Q: The target is an S23 ribosomal protein from Bacteroidota, or possibly one domain of it: MVEKTKFKFEKLRIWQDAMNLGEQINLIADDFPKKEAYNLSSQICRAADSVALNISEGSIVQSKPEFRKFLGYSVRSLAEVVTCLYKASNRAYISDKEFEKLYDCCFKLMNMIIAFRNKI
The starting binder is a nanobody, numbered sequentially along its chain: EVQLVESGGGLVQPGGSLTLSCAASGFTISRFRMAWYRQAPGKKRELVAGIYLLDTTDYMDSVKGRFTISRDNAKNSVYLQMNSLRAEDTAVYYCAARRGRRGDGEQYWGQGTLVTVSS

Predicted complex (target, then binder):
């Protein structure tokens, strides 16, 4: 029987939370007006997905300094997500409650990634 | 065909409870912001409770703490649990589904279910 979680990053809370953030952002961005399909929708989805992608890519390289570098990329991608959330809010694409939930998720995840990076 | 069908209304005494259900067909509620509105005789239709895309919720002030909106995406249904009912809650309750923000998207309405709170 093949074990389901063979890669170490699959067990990382930061990766799991980043994957969930990506799905939540995708759901929200799908509801933006069509004019945003190749603009704000594309930008926020790419930034959100990059958080988990950088964590997983960094975890596979067998070098702690390189892993820290990729975790830094994940933090930068979170800043881009937050900026795009402000743009969506300013354009009234999401409710204040939706904004607050995602904003808090991004802030907590950023702190977890930074703390994790400091320990490796 | 898009349909929203409300059920669960009826006559209840003050202080009582009811659960309203809204079954959706023709679309998937997970992509919509769902809400309950109500309209009492001679009054404008007013928002009672909303549940948004990330299951965040809003309530009108007078029902806060007494009413709970929820949804079950697997059953494609939305619920309104109404506790501590008052005579002022008497109204026809409507389920609504909205996609898009600022009112420039799709919006669908059910036909309503009557709630009467009376001794």
């Amino acid at each position: 029987m093949v074990e389901k979680t063979k890669f170490k990053f699959e067990k990382l809370r930061i990766w799991q939370d980043a994957m969930n953030l990506g799905e939540q952002i995708n759901l929200i961005a799908d509801d933006f007006p069509k004019k945003e399909a190749y603009n704000l929708s594309s930008q926020i989805c790419r930034a959100a997905d990059s958080v988990a992608l950088n964590i997983s890519e960094g975890s596979i390289v067998q070098s702690k300094p390189e892993f820290r570098k990729f975790l830094g990329y994940s933090v930068r991608s979170l800043a881009e997500v937050v900026t795009c959330l402000y743009k969506a809010s300013n354009r009234a694409y999401i409710s204040d409650k939706e904004f607050e939930k995602l904003y808090d998720c991004c802030f907590k995840l950023m702190n977890m990634i930074i703390a994790f990076r400091n320990k490796i | 065909e898009v349909q929203l069908v409300e059920s669960g209304g009826g006559l209840v005494q003050p202080g009582g409870s009811l659960t309203l259900s809204c079954a959706a067909s023709g679309f998937t509620i997970s992509r919509f912001r769902m809400a309950w509105y109500r309209q009492a005789p001679g009054k404008k239709r007013e928002l009672v409770a909303g549940i948004y895309l990330l299951d965040t919720t809003d309530y009108m002030d007078s029902v806060k703490g007494r009413f709970t909106i929820s949804r079950d995406n697997a059953k494609n249904s939305v619920y309104l649990q109404m506790n501590s009912l008052r005579a002022e809650d008497t109204a026809v309750y409507y389920c609504a589904a909205r996609r898009g923000r600022r009112g420039d998207g799709e919006q669908y309405w059910g036909q309503g279910t009557l709630v009467t709170v009376s001794s």
Where does it sit?

A: On a mostly helical surface, where the target's acidic Asp30, Asp31 and Glu98 accompany hydrophobic Ile28 and Leu102 and a loop spanning Ala92 to Ser95. Every structure and outcome here is predicted, not measured.

Q: What is your verdict on Y52F with L53N: a help, a hindrance, or neither?

A: A large predicted hindrance. In the starting CDR2, Tyr52 rests against target Ser95 and Glu98, and Leu53 against target Ile28 and Glu98. The variant cannot be placed reliably. Polar asparagine may suit that isoleucine poorly, though the lost tyrosine hydroxyl could also matter.

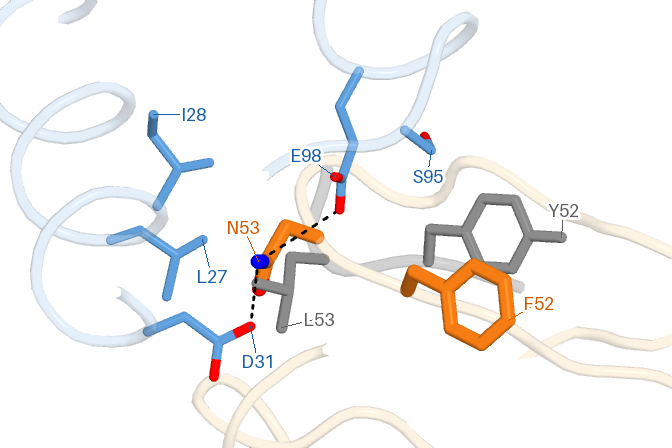
L53N and Y52F, with old side chains gray, new ones orange, and target Leu27, Ile28, Asp31, Ser95 and Glu98 blue. Dashes in these pictures mark polar contacts in a single prediction; the discussion ignores those that don't recur across predictions.

Q: Does D58E with R102I enhance binding?

A: Yes, predicted binding improves, making this the incumbent, the design to beat. In CDR3, Arg102 touches target Ala92, whereas Ile102 adds a backbone hydrogen bond to it and reaches target Ile94 and Ser95. Binder Arg101 also gains a bond to the target's Arg91 backbone. Binder position 58 merely loses a faint contact, so the closer loop fit seems the likelier cause.

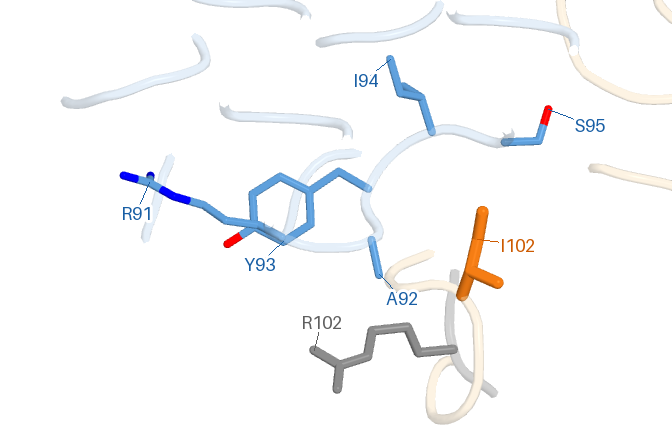
R102I beside target residues Arg91 to Ser95.

Q: Does T56R with R99N undermine what the incumbent does well?

A: Yes, severely, the predictions say. Binder Thr56 lies against target Lys97 and Lys101, where arginine might be repelled. Binder Arg99 forms salt bridges with target Asp30 and Asp31, which neutral asparagine cannot make. No dependable pose emerges to test either explanation.

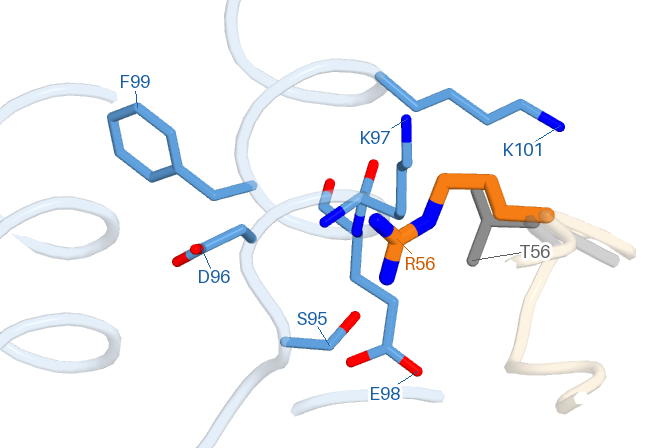
T56R overlaid on the earlier pose, near target Lys97, Glu98 and Lys101.

Q: If the binder carried R33Q and L53I, would binding get stronger?

A: No, it is expected to weaken greatly, leaving the binding mode uncertain. Arg33 in CDR1 bridges target Asp31 and Glu98 and bonds to the target's Tyr93 backbone, so losing its charge is probably costly. Isoleucine keeps binder position 53 hydrophobic, but its branching may alter the fit.

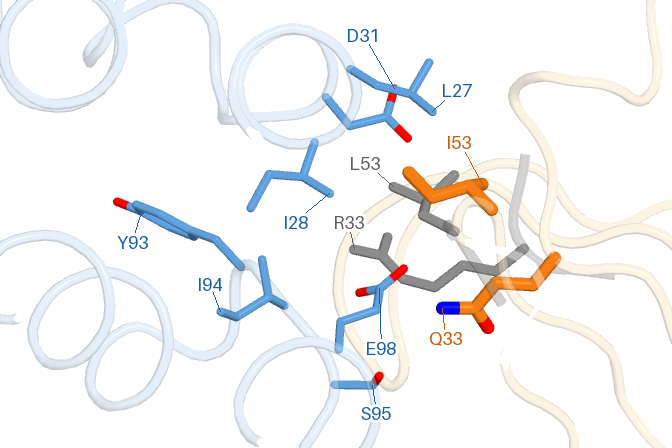
L53I and R33Q among target Ile28, Asp31, Tyr93 and Glu98.

Q: Would you expect R101M with I102R to destabilise the complex?

A: No, the modelled complex is greatly stabilised, and this becomes the incumbent. Where binder Arg101 lies on target Ala92 and Tyr93, Met101 extends to Ile94 and Ser95 too. The restored binder Arg102 gives up isoleucine's contacts but takes over the bond to the target's Arg91 backbone. The two positions roughly trade jobs, and flexible, nonpolar methionine may follow this loop better. Binder Leu53 also shifts its packing from target Glu98 to Leu27 and Asp31.

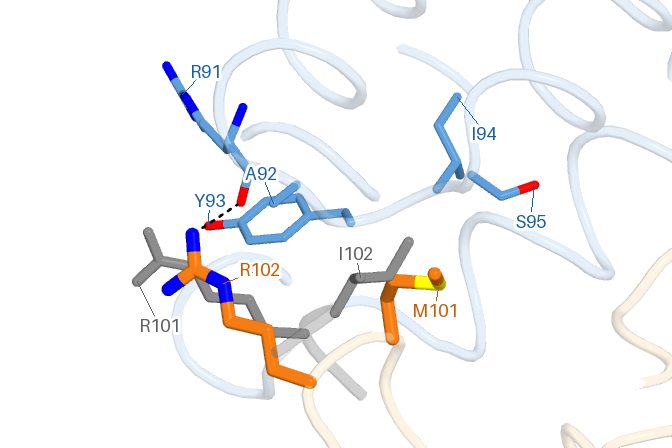
R101M and I102R along target residues Arg91 to Ser95.

Q: Is R33Y with L54R a help, a hindrance, or neither?

A: A major computed hindrance, with no trustworthy pose. Tyrosine cannot replace binder Arg33's salt bridges. Leu54 in CDR2 nestles among target Gln24, Ile28, Lys101 and Leu102, where arginine would presumably bring positive charge against hydrophobic groups and a lysine.

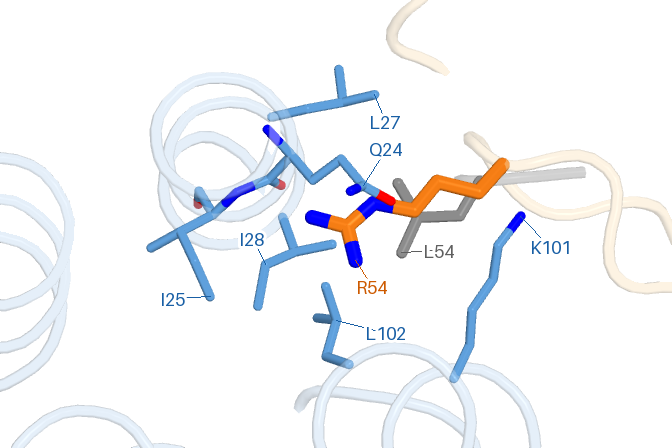
L54R overlaid on the earlier pose, near target Gln24, Ile28, Lys101 and Leu102.

Q: Does S30K with R102Y enhance binding?

A: No, predicted binding is about the same, so the incumbent stays. Binder position 30 only grazes target Leu27 either way. Binder Tyr102 loses the bond to target Arg91 and just brushes Ala92, suggesting that bond is dispensable. Binder Arg31 gains contact with target Leu27, while binder Met101 leaves target Ala92.

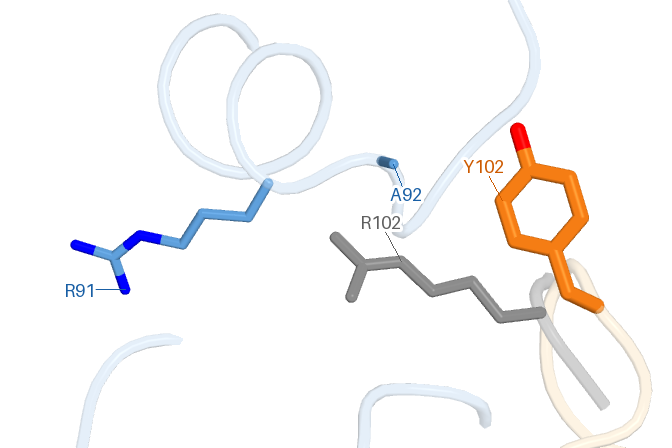
R102Y beside target Arg91 and Ala92.

Q: Does S30R with Y52G undermine the incumbent?

A: No, it is predicted to build on it, and both substitutions carry forward. Binder Arg30 still only skims target Leu27, and Gly52 surrenders tyrosine's contact with target Ser95. Binder Arg31 settles against target Leu27, but hydrogen bonds to the target's Tyr93 and Arg91 backbones disappear. These contacts do not readily explain the gain; removing a bulky ring might let CDR2 sit more comfortably.

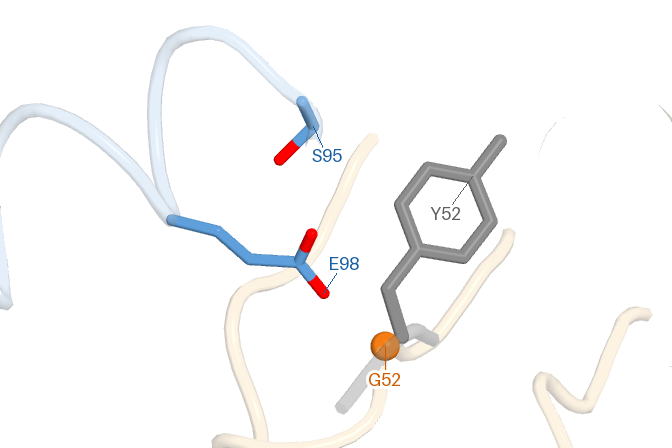
Y52G beside target Ser95 and Glu98.

Q: With L53H and R99E, would binding get stronger?

A: No, modelled binding weakens sharply. Binder His53 keeps leucine's packing on target Leu27, Ile28 and Asp31, trading a backbone bond to target Glu98 for a bond to Asp31. Binder Glu99 loses the salt bridges to target Asp30 and Asp31. Putting an acid beside two acids is the likelier problem.

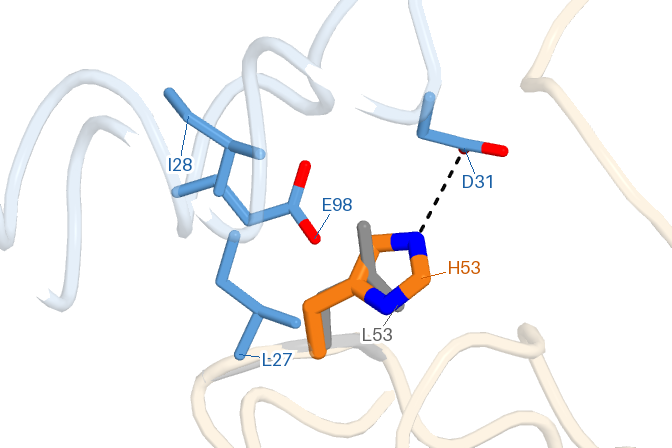
L53H among target Leu27, Ile28, Asp31 and Glu98.

Q: Would you expect E58G with D104E to destabilise the complex?

A: No, computed stability stays about level, and the incumbent remains. Binder position 58 loses a glancing contact with target Ser95, and either acid at binder position 104 scarcely reaches target Pro33. Both appear peripheral.

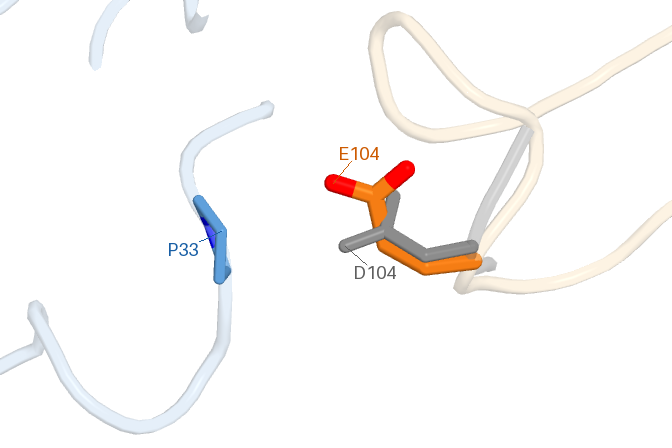
D104E beside target Pro33.

Q: What is your verdict on T56H with R99H?

A: A large hindrance, by prediction. Binder His56 lies against target Lys97 and Glu98, as threonine does. Binder His99 retains a bond to the target's Asp30 backbone and touches Asp31, but both salt bridges vanish. Histidine is mostly uncharged at neutral pH, which suggests that contact alone cannot replace arginine's charge.

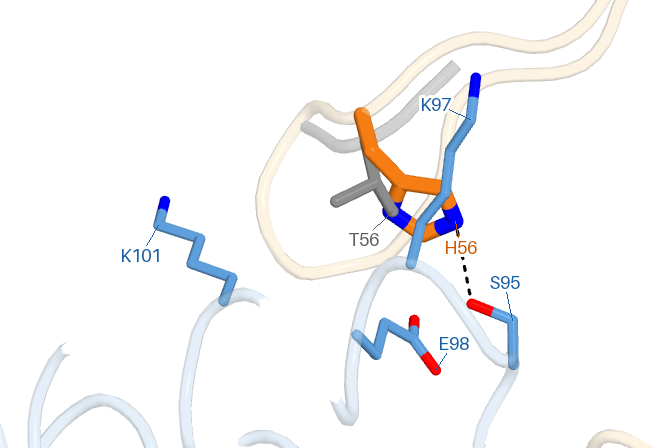
T56H near target Ser95, Lys97, Glu98 and Lys101.

Q: Does L54K with M101L enhance binding?

A: No, predicted binding falls steeply, and the pose is unresolved. Lysine would bring charge into binder Leu54's largely hydrophobic niche, while branched leucine might not cover target Ala92 to Ser95 as binder Met101 does. Their effects cannot be separated.

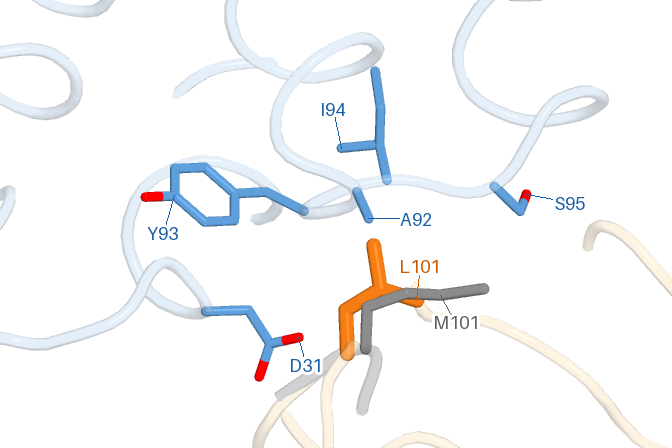
M101L overlaid on the earlier pose, near target Asp31 and Ala92 to Ser95.

Q: Does L54K with G100Y undermine the incumbent?

A: Yes, heavily, and the prediction gives no settled placement. Besides the same charge at position 54, it replaces binder Gly100, whose backbone bonds to target Asp31 and may need glycine's compactness to do so. Leu54 looks important, though it is not changed alone.

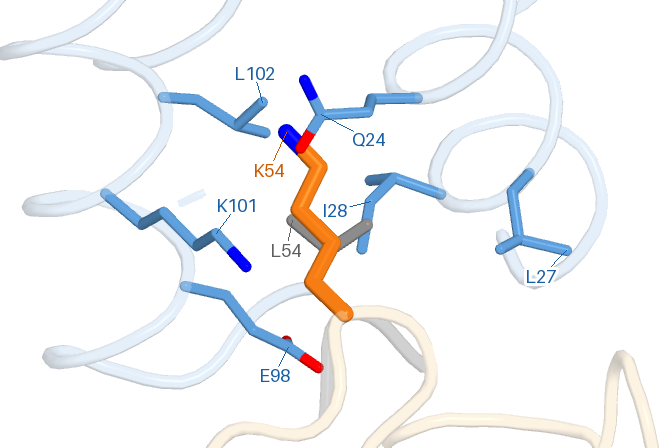
L54K overlaid on the earlier pose, near target Gln24, Ile28, Lys101 and Leu102.

Q: If the binder carried G52N and R99H, would it bind more strongly?

A: No, it is expected to bind far more weakly, without a reliable pose. Histidine again removes the arginine paired with target Asp30 and Asp31. Asparagine adds bulk where binder Gly52 only grazes target Glu98, but its share is unclear.

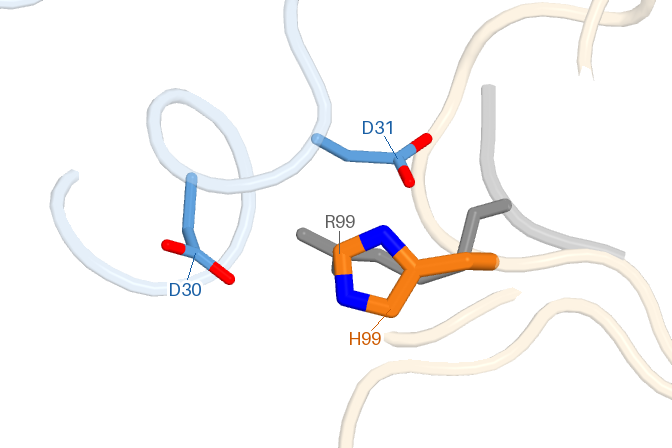
R99H overlaid on the earlier pose, beside target Asp30 and Asp31.

Q: Would you expect T57V with G100E to destabilise the complex?

A: Yes, the modelled complex is strongly destabilised. The binder loses backbone hydrogen bonds from position 57 to target Lys97, and from position 100 to target Asp31. Binder Arg99 also loses its bond to the target's Asp30 backbone. The acidic patch may repel glutamate and displace CDR3, although valine could contribute.

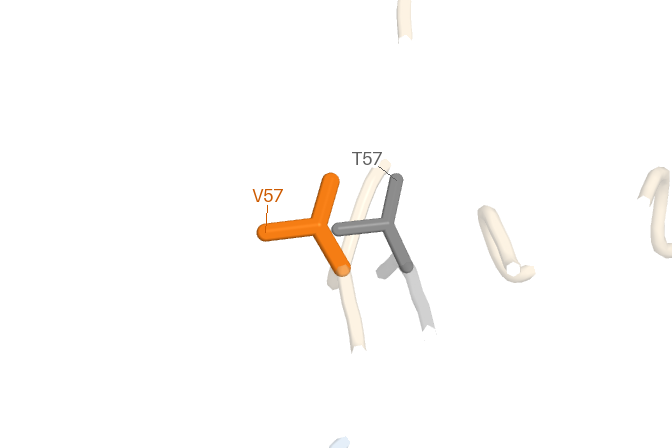
T57V, with no target residue close enough to draw.

Q: Is R30I with G52R a help, a hindrance, or neither?

A: A severe predicted hindrance, with no convincing pose. Binder Arg30 and Gly52 only brush target Leu27 and Glu98 respectively, so lost contacts explain little. Arginine at 52 may crowd the interface, though tyrosine is accommodated there, and the lost charge at 30 may also count.

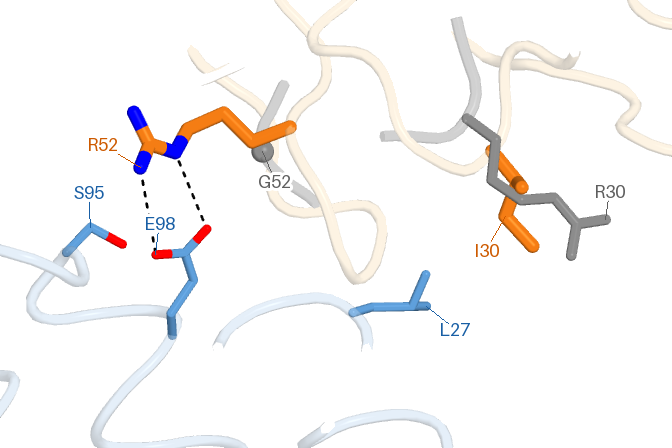
G52R and R30I near target Leu27, Ser95 and Glu98.

Q: Which design is best overall?

A: The one carrying S30R, Y52G, D58E and R101M, predicted to bind far better than the start through a confidently modelled interface: EVQLVESGGGLVQPGGSLTLSCAASGFTIRRFRMAWYRQAPGKKRELVAGIGLLDTTEYMDSVKGRFTISRDNAKNSVYLQMNSLRAEDTAVYYCAARRGMRGDGEQYWGQGTLVTVSS

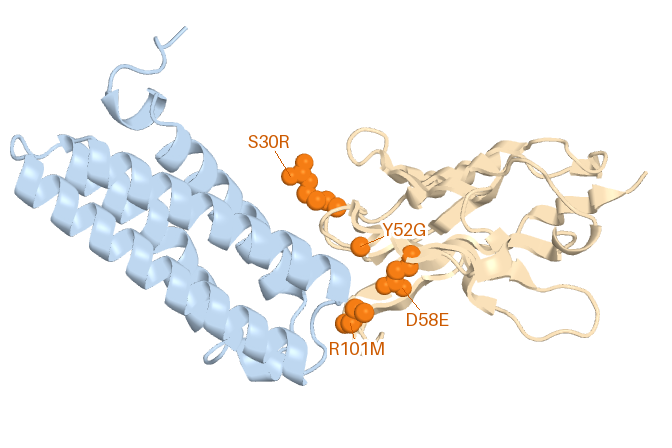
The whole final complex, target pale blue and binder pale orange, with side chains that differ from the start as orange spheres.

Q: What does this target want from a binder?

A: The predictions favor positive charge facing its acids: binder Arg31 pairs with target Asp30, binder Arg33 with target Asp31 and Glu98, and binder Arg99 with both aspartates. They favor leucines at binder positions 53 and 54 around target Ile28, and methionine at 101 along the target loop. The binder's Thr57 and Gly100 supply backbone hydrogen bonds, and its Thr56 rests on target Lys97 and Glu98.

Binder positions 58, 102 and 104 appear more tolerant. Because substitutions come in pairs, individual roles remain inferences, but the predictions argue against removing the binder's charge at 33 or 99, adding charge at 54, or enlarging its glycines at 52 and 100.